Researcher: Which surface of bS16, a small ribosomal subunit protein from Planctomycetota, does this nanobody cover?

The target sequence is MVKLRFQRHGRTHRPFYRLVAVDARFKRNGKYLERLGWFNPTPGPGEQDVELNGERIKYWLGVGAQPSDTVRDLLAKHDLLTPKLAKAREMDRKMANVRREKKEAAAAAAAAAAPASDDE

The starting nanobody is QVQLQESGGGSVQAGGSLKLSCAASGRISDNYALGWFRQAPGQDREFVATIGWDGLPFYADSVKGRFTISRDNAKNTGYLQMNSLKPEDTAVYYCAAGWFDLGKLSYGESYWGQGTQVTVSS

Predicted starting complex, target first:
């Protein structure tokens, strides 16, 4: 099984992430099948913050590689998810909203069913 | 070293409003989410709100409908509009930036501000 994950690099307080394809069976840090790009969360003025090999990313996703949640979110921003993965991400966001709406509706129903005070 | 700094805290009467701001001392990629957390004396830091690169906000139940998170990526700044404030909202409010997962900062190093005091009196 192949996964797409970030590997943290860089110095303390200056993280730099490498996007890699890894074989989940190997489990060793630093070992990867292919380097797919990088992400710098705090670029200098005018510096590039991200670089992605779109063709190789689409290849790995096409053969069933599984992105981590943070990788999936980055790839969504850069329009690199397969239709299946994009739909899955949208469903996860929708289900999170449904859970919040159910909780709000239950609270409103409980408030409406609460015993009335005298004169009110 | 990129640092976050909160502003806009202070004292207000119950029912009042405050707007908090969060500014970064340097550039933070807009691929990161921004979040607000708070800590009352003797309690753990609790989640208040987050907003991702796509503008989708998530709120703690205790603040939903009263607080609004927003961001201005061009100014590298986040905001928390707090309306209908209650004494229970009294806390130190912290701004954060980092990866998030449906309302949590879930992976890697996060950047945190020093906090700003919000006091809501009865």

Modeller: It covers exposed strand residues around target Tyr17 and Phe39, the loop from Pro41 to Asp49, and helical stretches around Asp73 and Arg93. Numbering runs sequentially along each chain, without an antibody scheme. All structures and outcomes here are model predictions, plausible but not confirmed by experiment.

Researcher: What do Arg27Pro in the binder's CDR1 and Asp101Phe and Leu102Phe in CDR3 do?

Modeller: They are predicted to impair binding greatly, and no reliable pose emerges. Binder Arg27 normally rests on target Pro43 and hydrogen-bonds to the backbone of Gly44 and Glu47, which proline cannot do. That may outweigh removing Asp101's like charge near target Asp69.

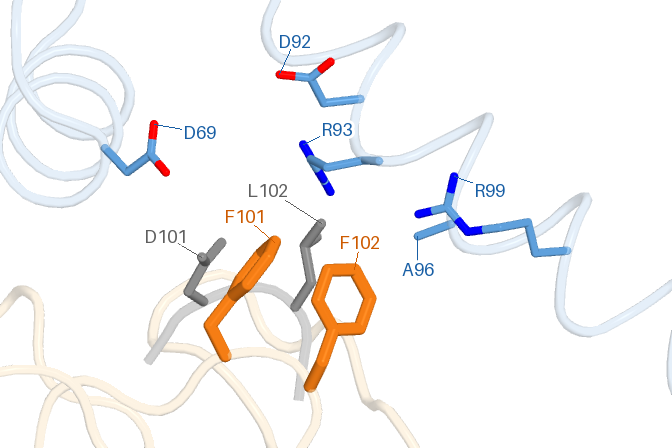
Asp101Phe and Leu102Phe overlaid on the earlier pose near target Asp69, Arg93 and Ala96, with old side chains gray, new ones orange and target residues blue. Here and below, any dashes link polar atoms that lie close in one sampled model; the discussion ignores those that don't recur across predictions.

Researcher: How about Asn31Phe and Tyr32Trp, both in CDR1?

Modeller: Predicted binding is stronger, making this the running best. Binder position 31 gives up hydrogen bonds to target Asp49 and His78, but keeps Phe39, Leu74 and Lys77 and adds Asp73. A ring plausibly suits this largely nonpolar patch. Trp32 touches target Phe39 and Pro41, as tyrosine did.

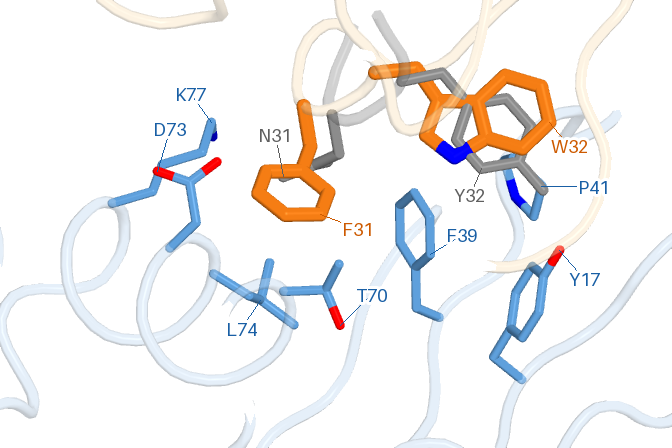
Asn31Phe and Tyr32Trp near target Phe39, Pro41, Leu74 and Lys77.

Researcher: On that background, what about Trp32Val, Tyr59Glu, Leu102Tyr and Tyr111Trp?

Modeller: Together they are predicted to improve binding, and all carry forward. In CDR3, Tyr102 settles against target Ala96 and Arg100, which leucine only grazed. Trp111 adds target Pro41 but loses a hydrogen bond to the His13 backbone. Val32 and CDR2's Glu59 keep their predecessors' contacts. Broader aromatic packing may help, though no substitution is isolated.

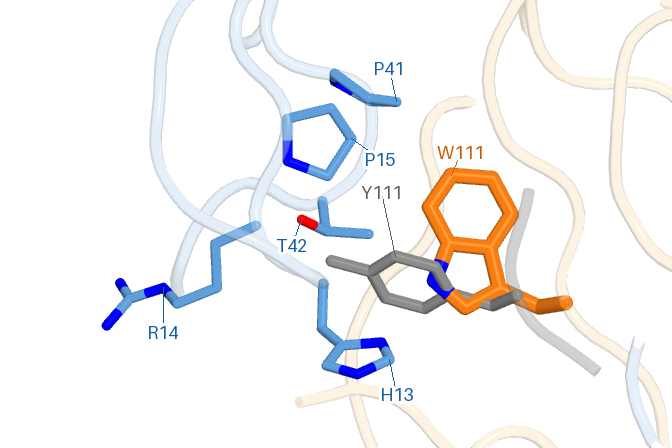
Tyr111Trp beside target His13, Pro15, Pro41 and Thr42.

Researcher: And Phe31Val, Phe58His, Tyr107Ser and Trp111Asn?

Modeller: This candidate is predicted to weaken binding sharply. Val31 and Asn111 find no lasting contact, CDR2's His58 leaves target Arg100, and Ser107 loses tyrosine's packing on target Phe6, Tyr17 and Thr70. The binder shifts, probably because smaller side chains cannot cover those surfaces.

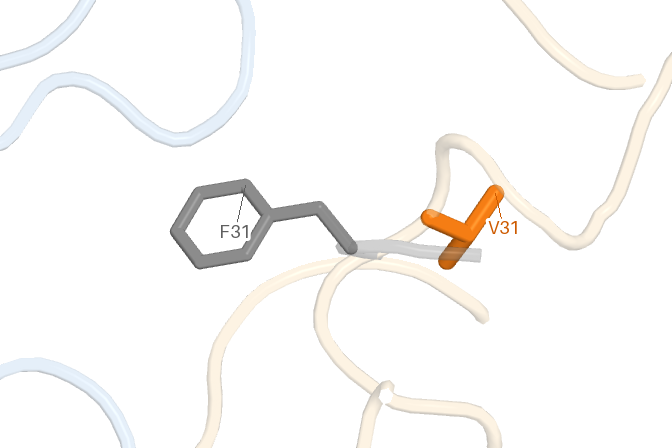
Phe31Val, with the old binder overlaid on the new pose and no target residue close enough to draw.

Researcher: What follows from Gly108Leu and Trp111Tyr in CDR3?

Modeller: Predicted binding is weaker. Leu108 reaches target Tyr17 and Thr70, where glycine offered almost nothing, but Tyr111 keeps only Thr42, losing Pro15 and Pro41. In this background, that loss may outweigh the gain.

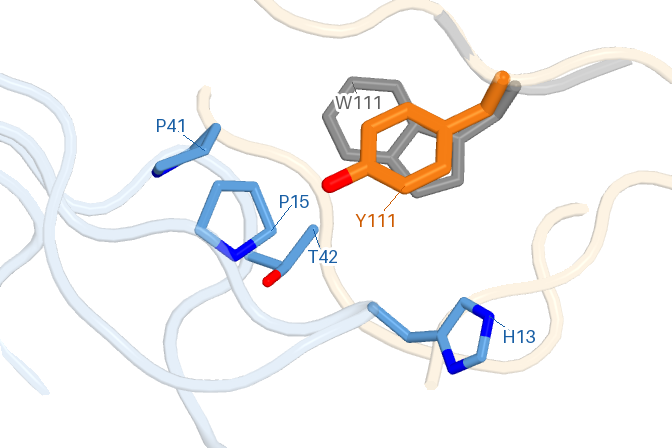
Trp111Tyr near target Pro15, Pro41 and Thr42.

Researcher: Suppose the candidate carries Phe58Tyr and Trp99Asp?

Modeller: Predicted binding is much weaker. In CDR3, Asp99 hydrogen-bonds to target Thr70 but loses tryptophan's packing on Tyr17 and Phe39, where a charge is probably unwelcome. The pose shifts, Tyr58 trades target Arg100 for Asp69, and binder Arg27 leaves target Pro43.

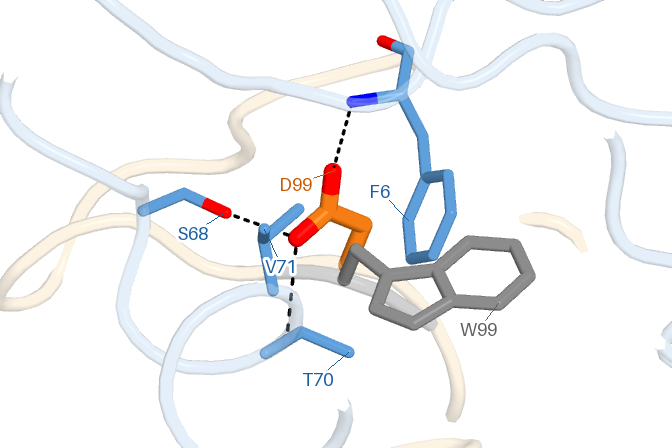
Trp99Asp near target Phe6 and Thr70, with the old binder overlaid on the new pose.

Researcher: What about Arg27Lys with Tyr107Pro?

Modeller: The pair is predicted to impair binding severely, leaving no dependable pose. Lysine keeps the charge but may not reproduce arginine's hydrogen bonds to the target loop. Proline removes the ring that lay on target Phe6, Tyr17 and Thr70, and may distort CDR3.

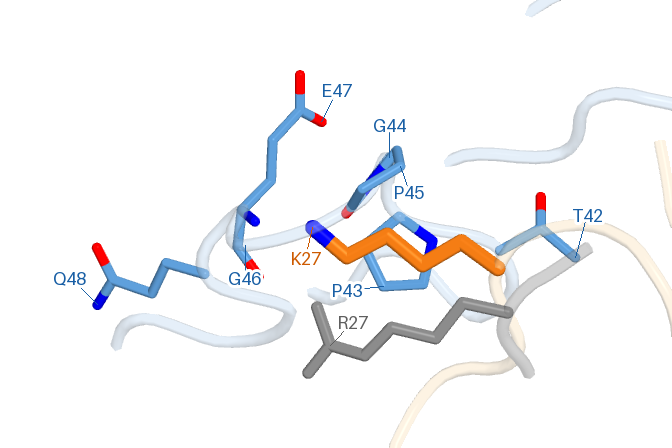
Arg27Lys overlaid on the earlier pose beside target Pro43, Gly44 and Glu47.

Researcher: How do Phe31Asn, Val32Tyr, Tyr102Leu and Trp111Tyr fare?

Modeller: They are predicted to weaken binding. Asn31 regains its hydrogen bonds but loses target Thr70 and Asp73, Leu102 loses Arg100, and Tyr111 loses Pro15 and Pro41. Tyr32 keeps valine's partners. This restores the starting sequence apart from Glu59, suggesting that the recovered hydrogen bonds do not repay the lost packing.

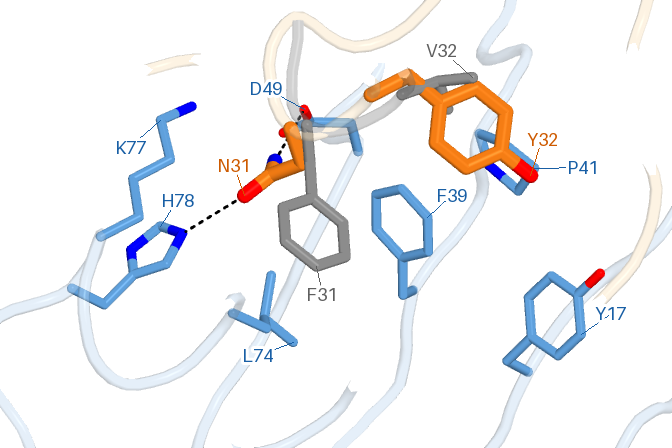
Phe31Asn and Val32Tyr near target Phe39, Pro41, Asp49 and His78.

Researcher: And Phe31Tyr together with Tyr107Val?

Modeller: Predicted binding is far weaker. In a shifted pose, Tyr31 hydrogen-bonds to target His78 but leaves Thr70 and Asp73. Val107, probably too short, holds no stable contact where tyrosine packed on the target's strands and bonded to the Phe6 backbone.

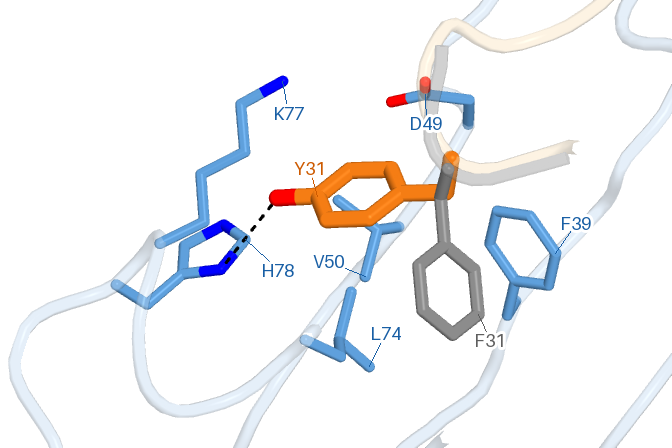
Phe31Tyr near target Phe39, Lys77 and His78, with the old binder overlaid on the new pose.

Researcher: What if Phe31Tyr comes with Phe58Trp?

Modeller: That is also predicted to weaken binding greatly. Tyr31 again loses target Thr70 and Asp73, and Trp58 moves from Arg100 to Ala96. Binder Asp30 loses its salt bridge to target Lys77, and binder Trp53 its hydrogen bond to target Asp73. The added hydroxyl may fit poorly, although Trp58 could also be responsible.

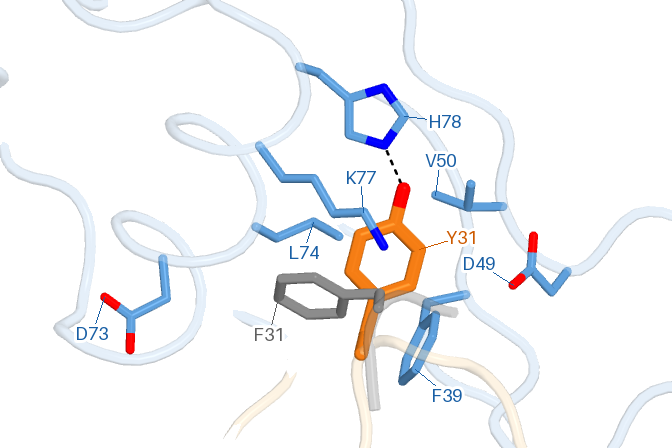
Phe31Tyr among target Phe39, Asp73, Leu74 and Lys77.

Researcher: What do Val32Tyr, Gly108Leu and Trp111Tyr give?

Modeller: They are predicted to strengthen binding, and this becomes the running best. Leu108 packs on target Phe6, Tyr17 and Thr70, while Tyr111 keeps only Thr42. The pose shifts, bringing binder framework residues Arg45 and Phe47 against target Ala106 and Arg100. Only Tyr32 separates this candidate from the earlier Gly108Leu and Trp111Tyr pair, so it makes the difference in this background. Its own contacts do not explain why, since it touches target Phe39 and Pro41 just as valine did.

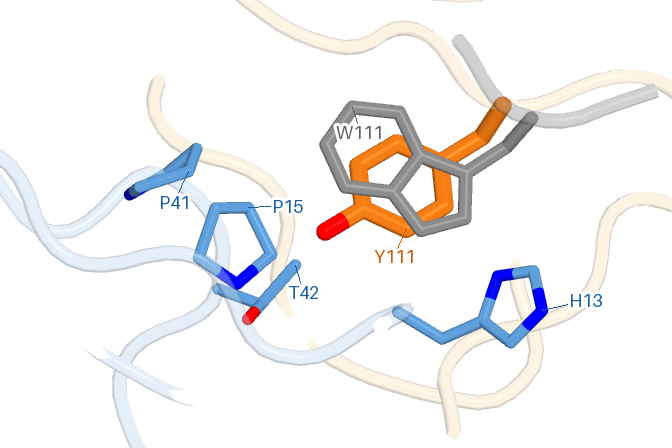
Trp111Tyr alongside target His13, Pro15, Pro41 and Thr42.

Researcher: From there, what about Ser29Leu, Asp30Trp, Tyr32Val and Phe58Tyr?

Modeller: Predicted binding is far weaker, with no trustworthy pose. Leucine cannot make Ser29's side-chain hydrogen bond to target Asp49, and tryptophan cannot form Asp30's salt bridge with target Lys77. Both may also crowd CDR1, and the helpful Tyr32 is gone.

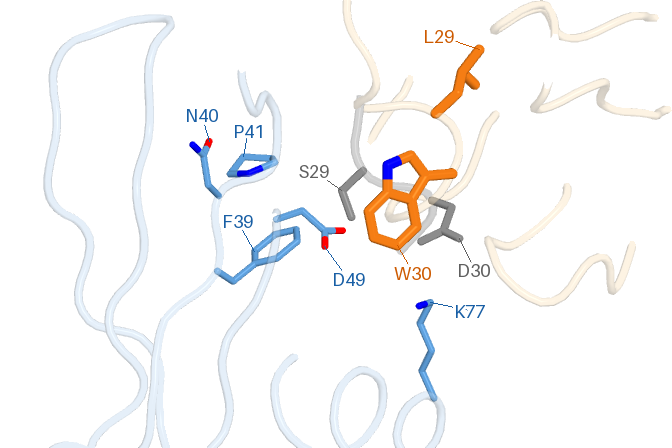
Ser29Leu and Asp30Trp overlaid on the earlier pose near target Pro41, Asp49 and Lys77.

Researcher: How about Ser29Thr, Phe31Trp, Tyr107Phe and Leu108Ile?

Modeller: These are predicted to impair binding heavily, despite their conservative chemistry. Thr29 keeps serine's hydrogen bonds and Trp31 adds one to target Asp73, but the pose shifts and Phe107 and Ile108 disengage. Tyr107 had been bonding to the target's Arg8 backbone and, like Leu108, packing on Phe6 and Tyr17. Losing that CDR3 grip is the likeliest cause.

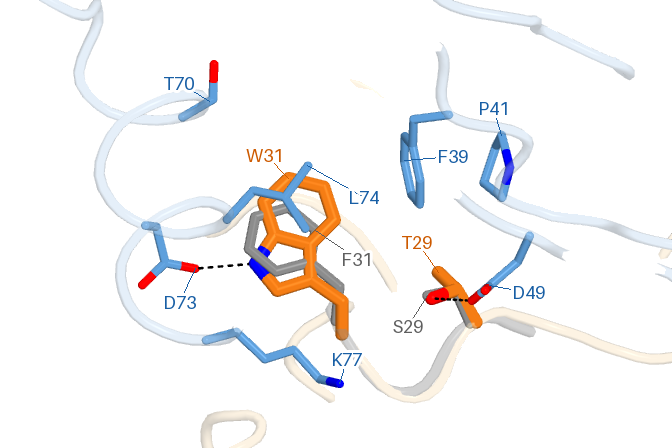
Phe31Trp and Ser29Thr near target Phe39, Pro41, Asp49 and Asp73.

Researcher: And Asp30Glu, Tyr32Asp and Tyr107Trp?

Modeller: Predicted binding is much weaker, and the binder cannot be placed reliably. Asp32 would put a charge against nonpolar target Phe39 and Pro41, while Trp107 may be too bulky for tyrosine's site beside target Tyr17.

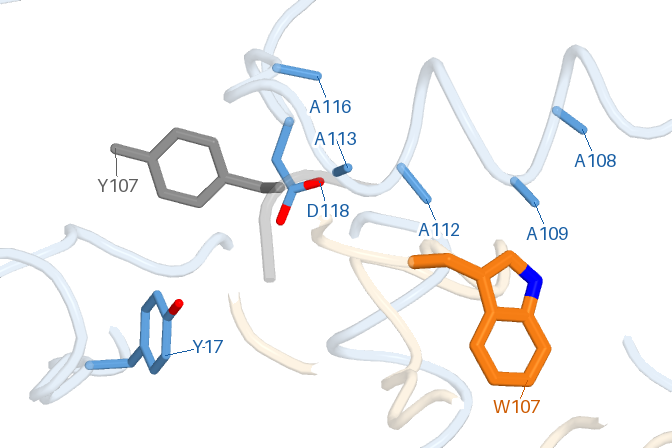
Tyr107Trp overlaid on the earlier pose near target Tyr17, Ala116 and Asp118.

Researcher: What happens with Ser29Lys, Phe58Gly and Lys104Glu?

Modeller: They are predicted to weaken binding drastically, with no credible pose. Lysine may not fit serine's place against target Phe39 and Pro41, and glycine removes the ring touching target Asn97. In CDR3, Glu104 would replace a salt bridge to target Asp69 with repulsion.

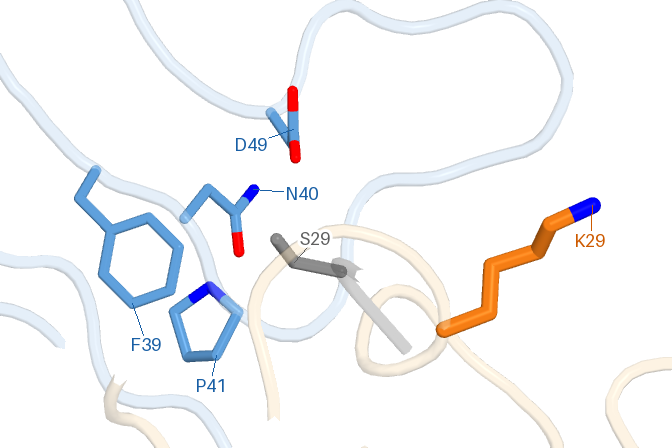
Ser29Lys overlaid on the earlier pose near target Phe39, Pro41 and Asp49.

Researcher: What about Arg27Phe and Phe31Leu?

Modeller: This pair is predicted to impair binding substantially. Phe27 still touches target Pro43 but loses the hydrogen bonds to Gly44 and Glu47, and Leu31 no longer reaches Asp73. Nonpolar contact alone seems insufficient to hold the target loop, though either substitution could contribute.

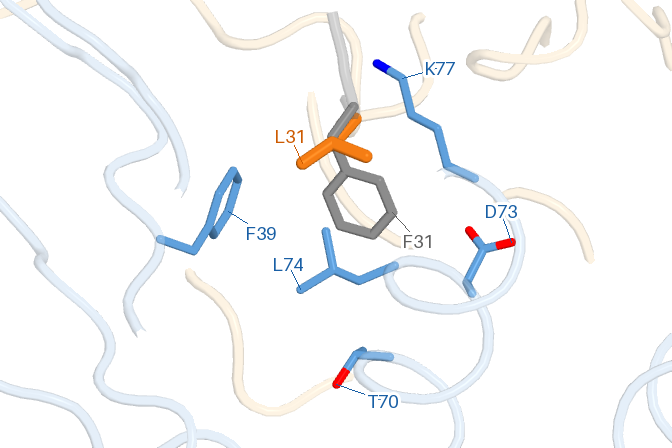
Phe31Leu among target Phe39, Asp73, Leu74 and Lys77.

Researcher: And Ile28Asp, Tyr32Phe and Ser106Thr?

Modeller: Predicted binding is far weaker, and no pose is convincing. The old contacts explain little: Ile28 only brushes target Pro41, Ser106 hardly meets the target, and phenylalanine retains Tyr32's ring. Ile28 may support the shape of CDR1, which aspartate could upset.

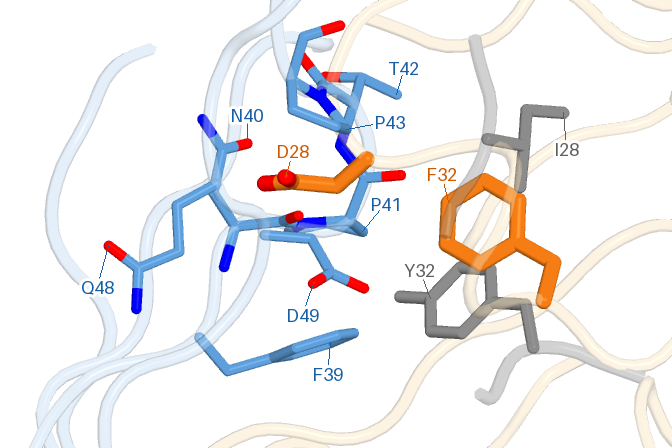
Tyr32Phe and Ile28Asp overlaid on the earlier pose near target Phe39, Pro41 and Thr42.

Researcher: Which design is best overall?

Modeller: The one carrying Asn31Phe, Tyr59Glu, Leu102Tyr and Gly108Leu relative to the start. Its predicted binding is far stronger, and its interface is modelled with confidence.

Its sequence is QVQLQESGGGSVQAGGSLKLSCAASGRISDFYALGWFRQAPGQDREFVATIGWDGLPFEADSVKGRFTISRDNAKNTGYLQMNSLKPEDTAVYYCAAGWFDYGKLSYLESYWGQGTQVTVSS

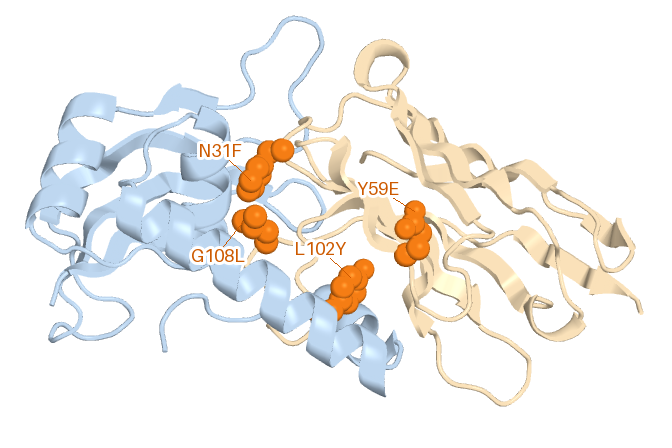
The final complex, with the target pale blue, the binder pale orange and side chains that differ from the start as orange spheres.

Researcher: What does this target want from a binder?

Modeller: The predictions favor nonpolar packing flanked by well-placed polar groups. In CDR1, that means Phe31 on target Phe39, Asp73, Leu74 and Lys77, with Tyr32 beside Phe39 and Pro41. Arg27 supplies hydrogen bonds to the target loop's backbone, small Ser29 bonds to target Asp49, and Asp30 pairs with target Lys77.

In CDR3, they favor Tyr107 and Leu108 over target Phe6 and Tyr17, Trp99 by target Thr70, Tyr102 on target Arg100, and positive Lys104 opposite target Asp69. They disfavor acidic residues at binder positions 32, 99 and 104, bulk at 29, and replacing Arg27, Phe31 or Tyr107 even with close relatives. Because the substitutions come in groups, these preferences are inferences, and the same pair can fare differently when another residue changes.